# Nanobody mutations at the YjaB interface

The target is the putative N-acetyltransferase YjaB from Pseudomonadota.

Target sequence: MKHAHGATVRAYSDTADRMQLAEIWLDASRIGHPFLTEEDLLAQQAKVRDVYLPQAENWVAEIDGKPAGFIGLIDNFIGGLFVAPAAHGHGLGKALVLHAAKLKGALEVEVYADNLSAVAFYQRMGFVELLRHAHDDEGRPLEVIRMRRAA

Starting nanobody, numbered sequentially rather than by an antibody scheme: QVQLQESGGGLVQAGGSLRLTCALSERISRGFVVGWFRQPPGKEREFVASLFWVRDTTHYTDSVKGRFTISRDNAENTLYLQMNSLKTEDTAVYYCAAERVGNIQLPSFKDYWGQGTQVTVSS

A model of the two together, with the target as the first chain:
């Protein structure tokens, strides 16, 4: 895979980015959450658009001046890391994680264990498992892994 | 599993004070909006106050501004409602509630509610 060239990471602009980042979230999440229906994804997208993005500390990765991924931070916790599927293979996820690590030092994240590509990605970024839960916080039998990257 | 447990309700005279406590599970401490609702006798549940956990940003319904304070103790993972200058109109069952909005890696579709604690303000 080639690393992204011309990629930049910049601060989120609510007026410029909110709608497009919510679309990136949706497109990426269709791949990462095969257990969710389209209806579930659209309901969650509205929450991402209207509640999460205006309030989290977001950083945007661009290719050719166009948003292609983002990382949302709640202190040192990664609330979300999403790259548009069309922009995969450009190293954007790595660039966003390294940017967050520079700002925050140690990082934490939670992911579903069945999202194998996400788990593998975070392991490659130096995250290690801290703990596991057999069920998510809504009681679904979907295993959740909390992972941490040292500073 | 998100768990909410209220305490601190009781009987108090008008003009008095009470402090409600809501113990939150460790997993709820990040990425949540948490708050208090109340259900007066014979009425629908109504919003009282809320707090965005990560930034400690608060919001209040008009009838409690200046009298009630929502706060949190991040180390104890606990939400509070300090209720001062209580009025008979504040009599209600008070509920702690939460919604996870700050972890969009794990989509969430549930609101979480405690069992409620009775506050009775006598004249």
């Amino acid at each position: 895979m080639k690393h992204a060239h011309g990629a930049t990471v910049r601060a989120y602009s609510d007026t410029a980015d909110r709608m497009q980042l919510a679309e990136i979230w949706l497109d990426a999440s269709r791949i990462g959450h095969p257990f969710l229906t389209e209806e579930d994804l659209l309901a969650q997208q509205a929450k991402v658009r209207d509640v999460y993005l205006p309030q989290a500390e977001n950083w945007v990765a661009e290719i050719d001046g166009k948003p292609a991924g983002f990382i949302g931070l709640i202190d040192n916790f990664i609330g979300g890391l999403f790259v548009a599927p069309a922009a995969h293979g450009h190293g954007l996820g790595k660039a966003l994680v390294l940017h967050a690590a520079k700002l925050k030092g140690a990082l934490e994240v939670e992911v579903y264990a069945d999202n194998l590509s996400a788990v593998a990605f975070y392991q490659r970024m130096g995250f290690v498992e801290l703990l596991r839960h057999a069920h998510d916080d809504e009681g679904r039998p979907l295993e959740v892994i909390r992972m941490r990257r040292a500073a | 599993q998100v768990q909410l447990q209220e305490s601190g309700g009781g009987l108090v005279q008008a003009g008095g004070s009470l402090r409600l406590t809501c113990a939150l599970s460790e997993r709820i401490s990040r990425g949540f909006v948490v708050g208090w609702f109340r259900q007066p006798p014979g009425k629908e549940r109504e919003f009282v106050a809320s707090l965005f956990w990560v930034r400690d940003t608060t919001h209040y319904t008009d009838s409690v501004k200046g009298r009630f304070t929502i706060s949190r103790d991040n180390a104890e993972n606990t939400l509070y409602l300090q209720m001062n200058s209580l009025k008979t109109e504040d009599t209600a069952v008070y509920y702690c509630a939460a919604e996870r909005v700050g972890n969009i890696q794990l989509p969430s579709f549930k609101d979480y509610w405690g069992q409620g604690t009775q506050v009775t303000v006598s004249s």

Every structure and binding outcome here comes from computational prediction, not measurement.

## CDR2 and the CDR3 loop

If we introduce p.Arg55Gly in CDR2, we see much tighter predicted binding. The arginine only grazes target Gln55, and glycine makes no stable contact. Elsewhere, binder Arg100 gains a salt bridge to target Glu138 but nears the like-charged target Arg140, and binder Gln105 loses a backbone hydrogen bond to target Gly79. The local contacts do not explain so large a gain. This candidate becomes the running best.

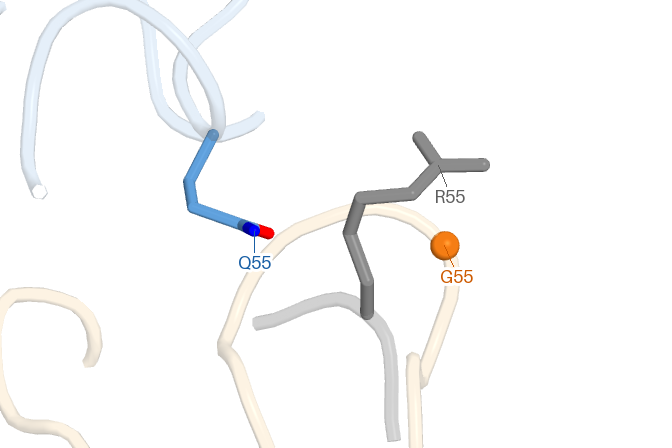
The p.Arg55Gly site beside target Gln55, with the old side chain in gray, the new residue in orange and target residues in blue. Here and below, any dashes link polar atoms that lie close in one sampled model; a bond that most other predictions lack is treated as absent in the text.

With p.Phe109Trp in CDR3, the binder is predicted to rank below the running best. Phenylalanine rests against target Leu36, Asp40, Gln44 and Arg140, and its backbone hydrogen-bonds to target Glu138. Tryptophan keeps only Asp40, and the neighboring binder Ser108 and Lys110 lose hydrogen bonds. The larger ring probably fits poorly, and Phe109 stays.

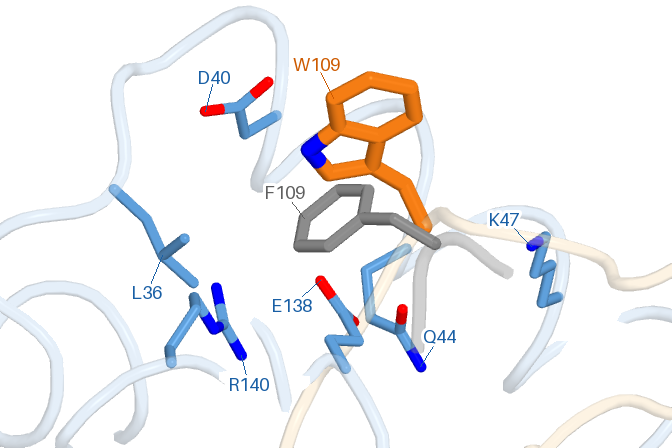
Mutation p.Phe109Trp among target Leu36, Asp40, Gln44, Glu138 and Arg140.

Together, p.Asn103Gln, p.Gln105Leu and p.Phe109Tyr in CDR3 seem to diminish predicted affinity sharply. The candidate cannot be placed reliably, so its contacts are unknown. In the running best, binder Asn103 touches target Phe77, while binder Gln105 hydrogen-bonds to target Tyr122 and the backbone of target Leu81. A leucine side chain cannot form those bonds, though any of the three mutations could contribute. None is kept.

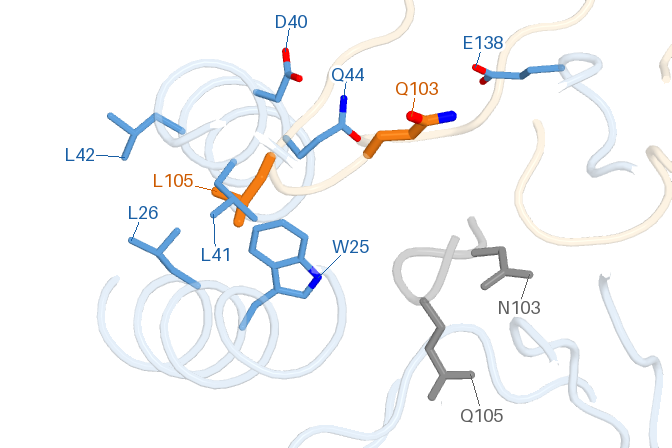
Mutations p.Gln105Leu and p.Asn103Gln, laid onto the earlier design's pose, with target Trp25, Asp40, Gln44 and Glu138.

In the candidate combining p.Trp53His, p.Pro107Glu and p.Phe109Tyr, the modelled interaction is greatly weakened, and no trustworthy pose emerges. Binder Trp53 in CDR2 has no lasting contact to lose, but binder Pro107 nestles among target His33, Leu36, Gln44 and Tyr112. Glutamate there would add charge and remove proline's rigidity, a plausible but unisolated cause. The set is dropped.

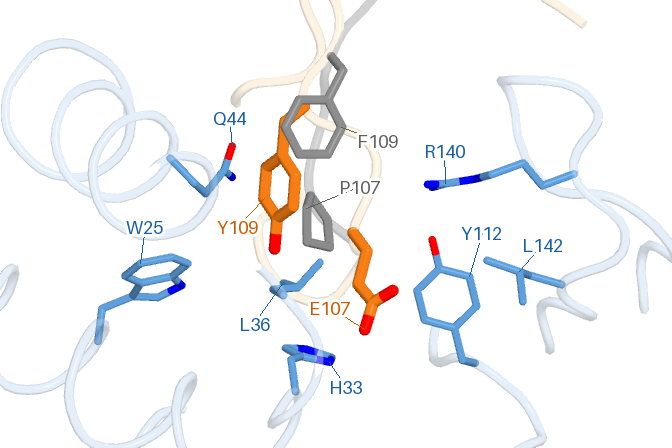
Mutations p.Pro107Glu and p.Phe109Tyr near target His33, Leu36, Gln44 and Tyr112.

## Around target Asp137 and Glu138

In the binder's p.Tyr112Phe variant, predicted recognition of the target is poorer than in the running best. This CDR3 tyrosine hydrogen-bonds to both the backbone and side chain of target Asp137, whereas phenylalanine merely leans on that residue. Binder Arg100 also loses its salt bridge to target Glu138. The hydroxyl appears to matter, and tyrosine stays.

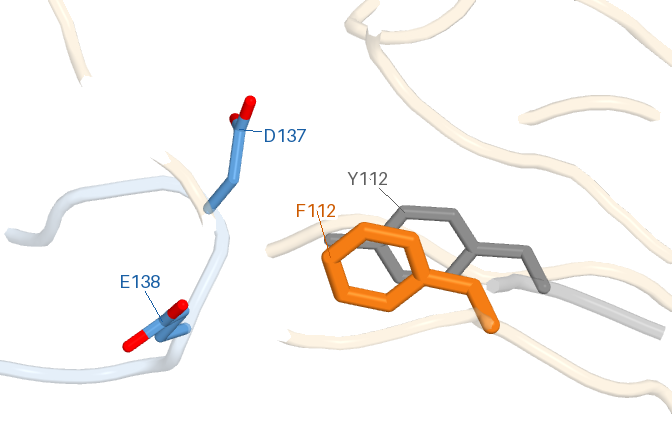
Binder mutation p.Tyr112Phe beside target Asp137 and Glu138.

After p.Arg27Leu in CDR1 with p.Arg100Tyr and p.Leu106Asp in CDR3, predicted binding deteriorates severely, leaving the pose uncertain. In the running best, binder Arg27 contacts target His133, His135 and Asp137, and binder Arg100 pairs with target Asp137 and Glu138. Binder Leu106 lies against target Glu110, Val111, Tyr112 and Val144. Removing two positive charges near acidic residues while putting a carboxylate in a largely hydrophobic site is probably costly. All three are discarded.

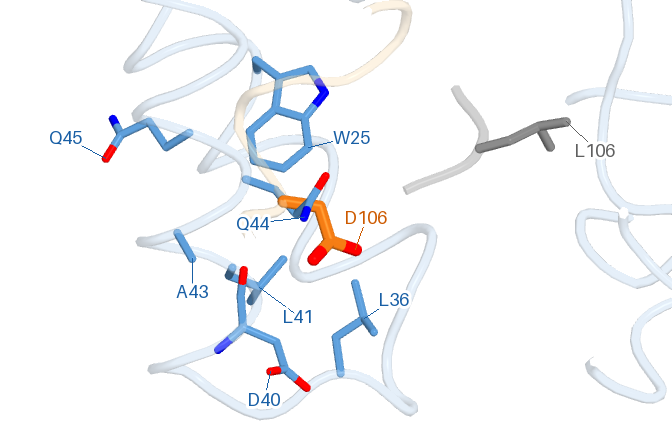
Mutation p.Leu106Asp, laid onto the earlier design's pose, with target Trp25, Leu36, Asp40 and Gln44.

If we introduce p.Phe109Tyr alone, we see looser predicted binding. Like tryptophan, tyrosine keeps only target Asp40, and backbone hydrogen bonds from binder Ser108 and Lys110 disappear. Even one added hydroxyl seems more than this site comfortably holds. The running best is unchanged.

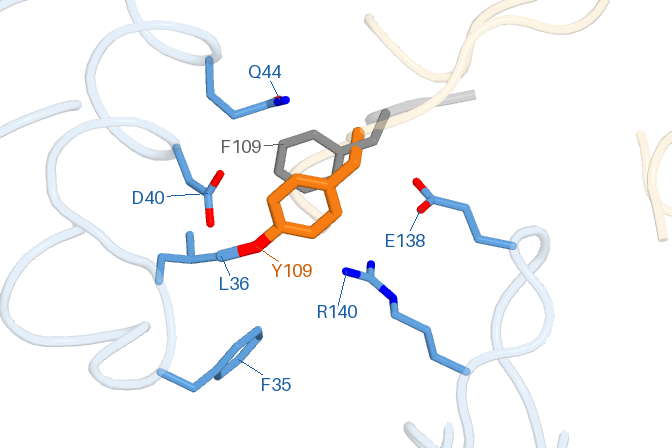
Mutation p.Phe109Tyr among target Leu36, Asp40, Gln44, Glu138 and Arg140.

## CDR1 and CDR2

With p.Gly31Ser in CDR1, the binder is expected to rank alongside the running best. Glycine has no regular partner, whereas serine reaches target Phe77, and binder Arg30 gains a hydrogen bond to target Asn76. These additions bring no clear advantage, and serine is not adopted.

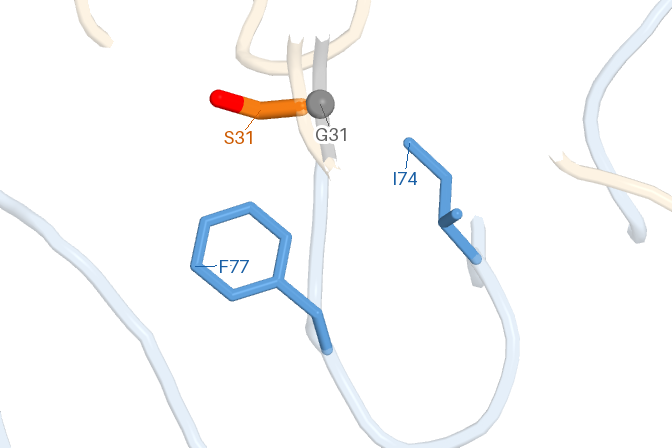
Mutation p.Gly31Ser near target Ile74 and Phe77.

The combination of p.Ser29Gly, p.Trp53Leu and p.Gly55Arg seems to leave predicted affinity intact. Binder position 29 loses a faint touch on target Arg146, and position 53 still has no stable contact. The restored Arg55 hydrogen-bonds to the backbones of target Gln55 and Ala56. Binder Arg100 trades target Glu138 for Glu110, and binder Gln105 loses its bond to target Tyr122. Gains and losses may cancel, and the running best stands.

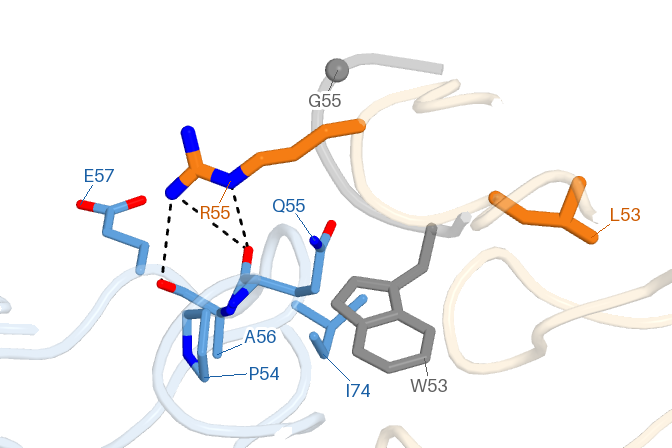
Mutations p.Gly55Arg and p.Trp53Leu with target Gln55, Ala56 and Ile74.

In the candidate carrying p.Ile28Val, p.Gly31His and p.Trp53Leu, the modelled interaction is strengthened. Unlike glycine, binder His31 touches and hydrogen-bonds to target Glu110. Binder Arg30 gains a salt bridge to that same glutamate, and binder Ser29 bonds to target Asp137, although binder Ser108 and Phe109 shed contacts. Positions 28 and 53 make no persistent contact before or after. Closer pairing of CDR1 with acidic residues may explain the gain, but no single mutation can be credited. All three enter the running best.

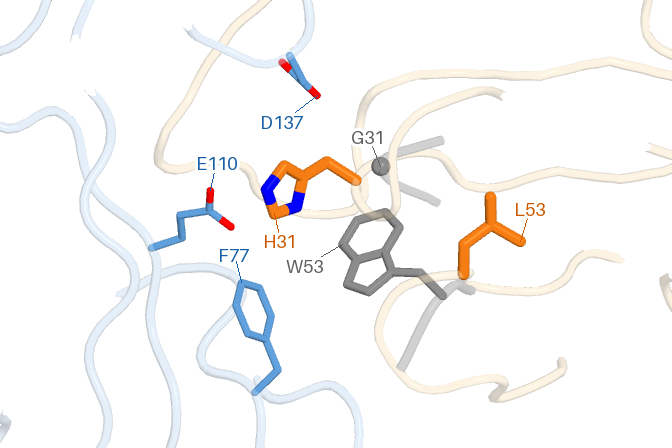
Mutations p.Gly31His and p.Trp53Leu, with the old binder laid onto the new pose, and target Phe77, Glu110 and Asp137.

In the p.Gly55Arg variant of this design, predicted recognition is far poorer than in the running best. Glycine brushes target Ile74, while arginine hydrogen-bonds to the backbone of target Gln55. Meanwhile binder Ser29 loses target Asp137, and binder Arg30 exchanges a salt bridge with target Glu108 for one with Asp75. Arginine may shift how the loops sit, at a cost that depends on the surrounding sequence, since the earlier triple mutant tolerates it. Gly55 stays.

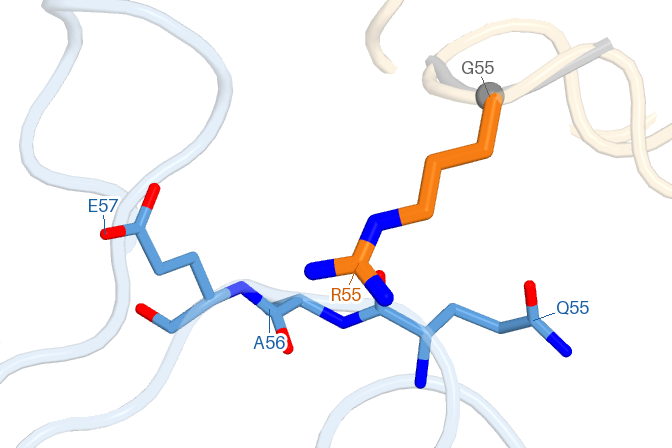
Mutation p.Gly55Arg, with the old binder laid onto the new pose, beside target Gln55, Ala56 and Glu57.

## Central CDR3 and the edge of CDR2

After p.His59Gln in CDR2 with p.Ser108Arg and p.Phe109Leu in CDR3, computed binding deteriorates markedly. Binder position 59 loses its contact with target Gln55. Arg108 replaces serine's hydrogen bond to target Glu138 with a salt bridge, and Leu109 touches target Leu36 and Asp40 where phenylalanine meets Asp40, Ala43 and Gln44. CDR1 loses links to target Asp137 and Glu108. The new charge pair apparently cannot offset the losses, and the set is dropped.

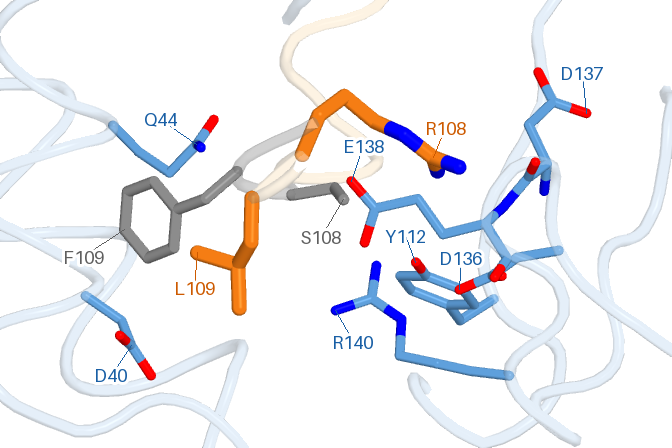
Mutations p.Phe109Leu and p.Ser108Arg near target Asp40, Gln44 and Glu138.

If we introduce p.His59Gln, p.Ile104Val and p.Phe109Leu, we see much looser predicted binding. Binder Ile104 occupies a pocket lined by target Trp25, Val48, Tyr52, Phe70, Gly80 and Phe82. The shorter valine keeps the backbone hydrogen bonds but no longer reaches Phe70 or Gly80. Underfilling may hurt, but binder position 59 also loses target Gln55, and position 109 loses target Ala43 and Gln44. This candidate is set aside.

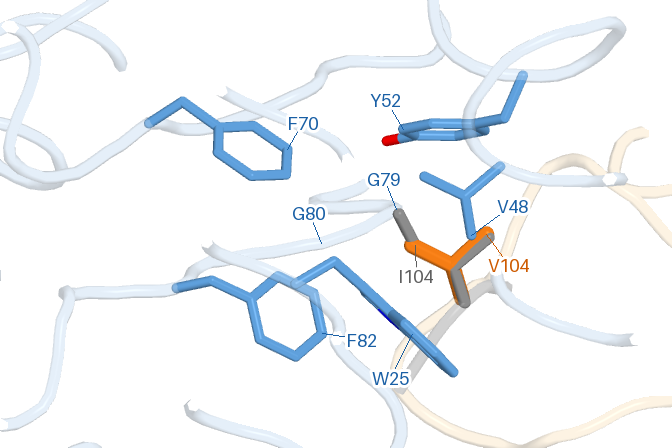
Mutation p.Ile104Val among target Trp25, Val48, Tyr52, Phe70 and Phe82.

With p.Gly102Met in CDR3, the binder is predicted to rank far below the running best. Glycine lightly skims target Tyr52, Ile74, Phe77 and Gly79. Methionine presses against target Tyr52, Gln55, Ala56 and Ile74, but binder Arg30 loses its salt bridges to target Glu108 and Glu110. The added bulk may wedge the binder out of position, and glycine stays.

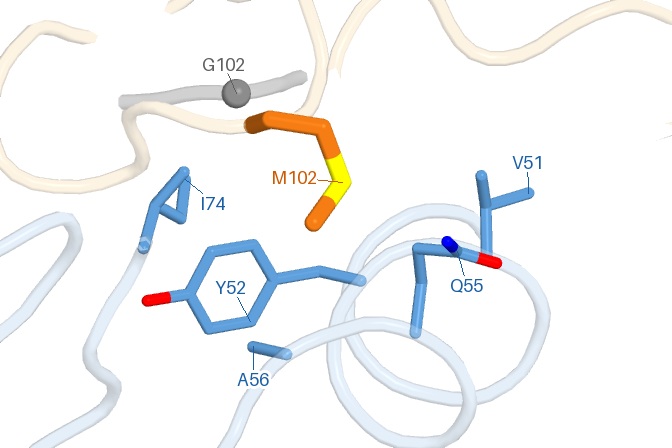
Mutation p.Gly102Met near target Tyr52, Gln55, Ala56 and Ile74.

On its own, p.Phe109Leu seems to enhance predicted affinity. Leucine meets the same target residues as phenylalanine, namely Asp40, Ala43 and Gln44, and binder Arg100 loses a contact with target Glu138, so the contacts do not explain the gain. A smaller side chain may sit more easily against this helix, consistent with the tryptophan and tyrosine results. Leucine is kept, and the losses in the two combinations containing it probably involve their other mutations.

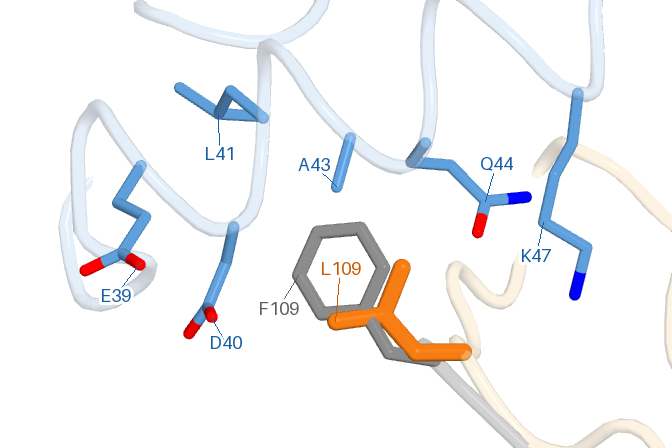
Mutation p.Phe109Leu against target Asp40, Ala43 and Gln44.

## The whole interface

The overall best design carries p.Ile28Val, p.Gly31His, p.Trp53Leu, p.Arg55Gly and p.Phe109Leu. It is predicted to bind far better than the starting nanobody, with a confidently modelled interface.

Final sequence: QVQLQESGGGLVQAGGSLRLTCALSERVSRHFVVGWFRQPPGKEREFVASLFLVGDTTHYTDSVKGRFTISRDNAENTLYLQMNSLKTEDTAVYYCAAERVGNIQLPSLKDYWGQGTQVTVSS

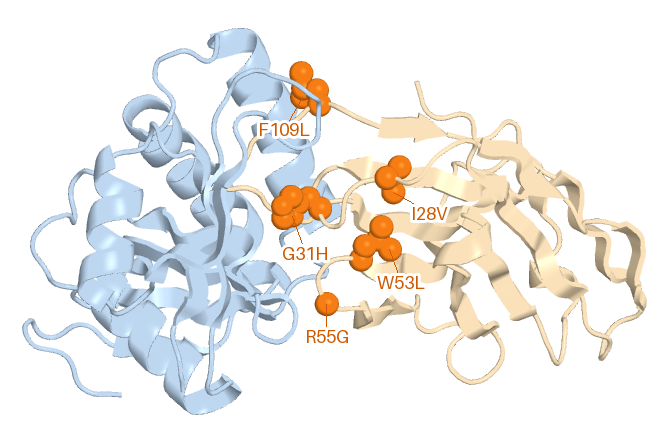
The final complex, with the target in pale blue, the binder in pale orange and side chains that differ from the start as orange spheres.

The predictions favor a binder anchored by CDR3. Its Ile104 fills the aromatic pocket around target Trp25, its polar Gln105 bonds to target Leu81 and Tyr122, and its Leu106 and Pro107 supply nonpolar packing. Support for these four comes from contacts and combined mutations only. Single mutations favor glycine at binder position 102, leucine over aromatic rings at 109, and tyrosine over phenylalanine at 112, although that tyrosine's hydrogen bonds are not evident in the final model.

Around this anchor, the models favor positive charges and hydrogen-bond donors, namely binder Ser29, Arg30, His31 and Arg100, facing target Glu108, Glu110 and Asp137. In CDR2, binder Phe52, Val54 and His59 cover the surface around target Gln55 and Ile74, with glycine preferred at binder position 55. The predictions argue against bulk at binder positions 55, 102 and 109 and, less directly, against acidic side chains at 106 and 107 or new local contacts that come at the expense of CDR1's polar bonds.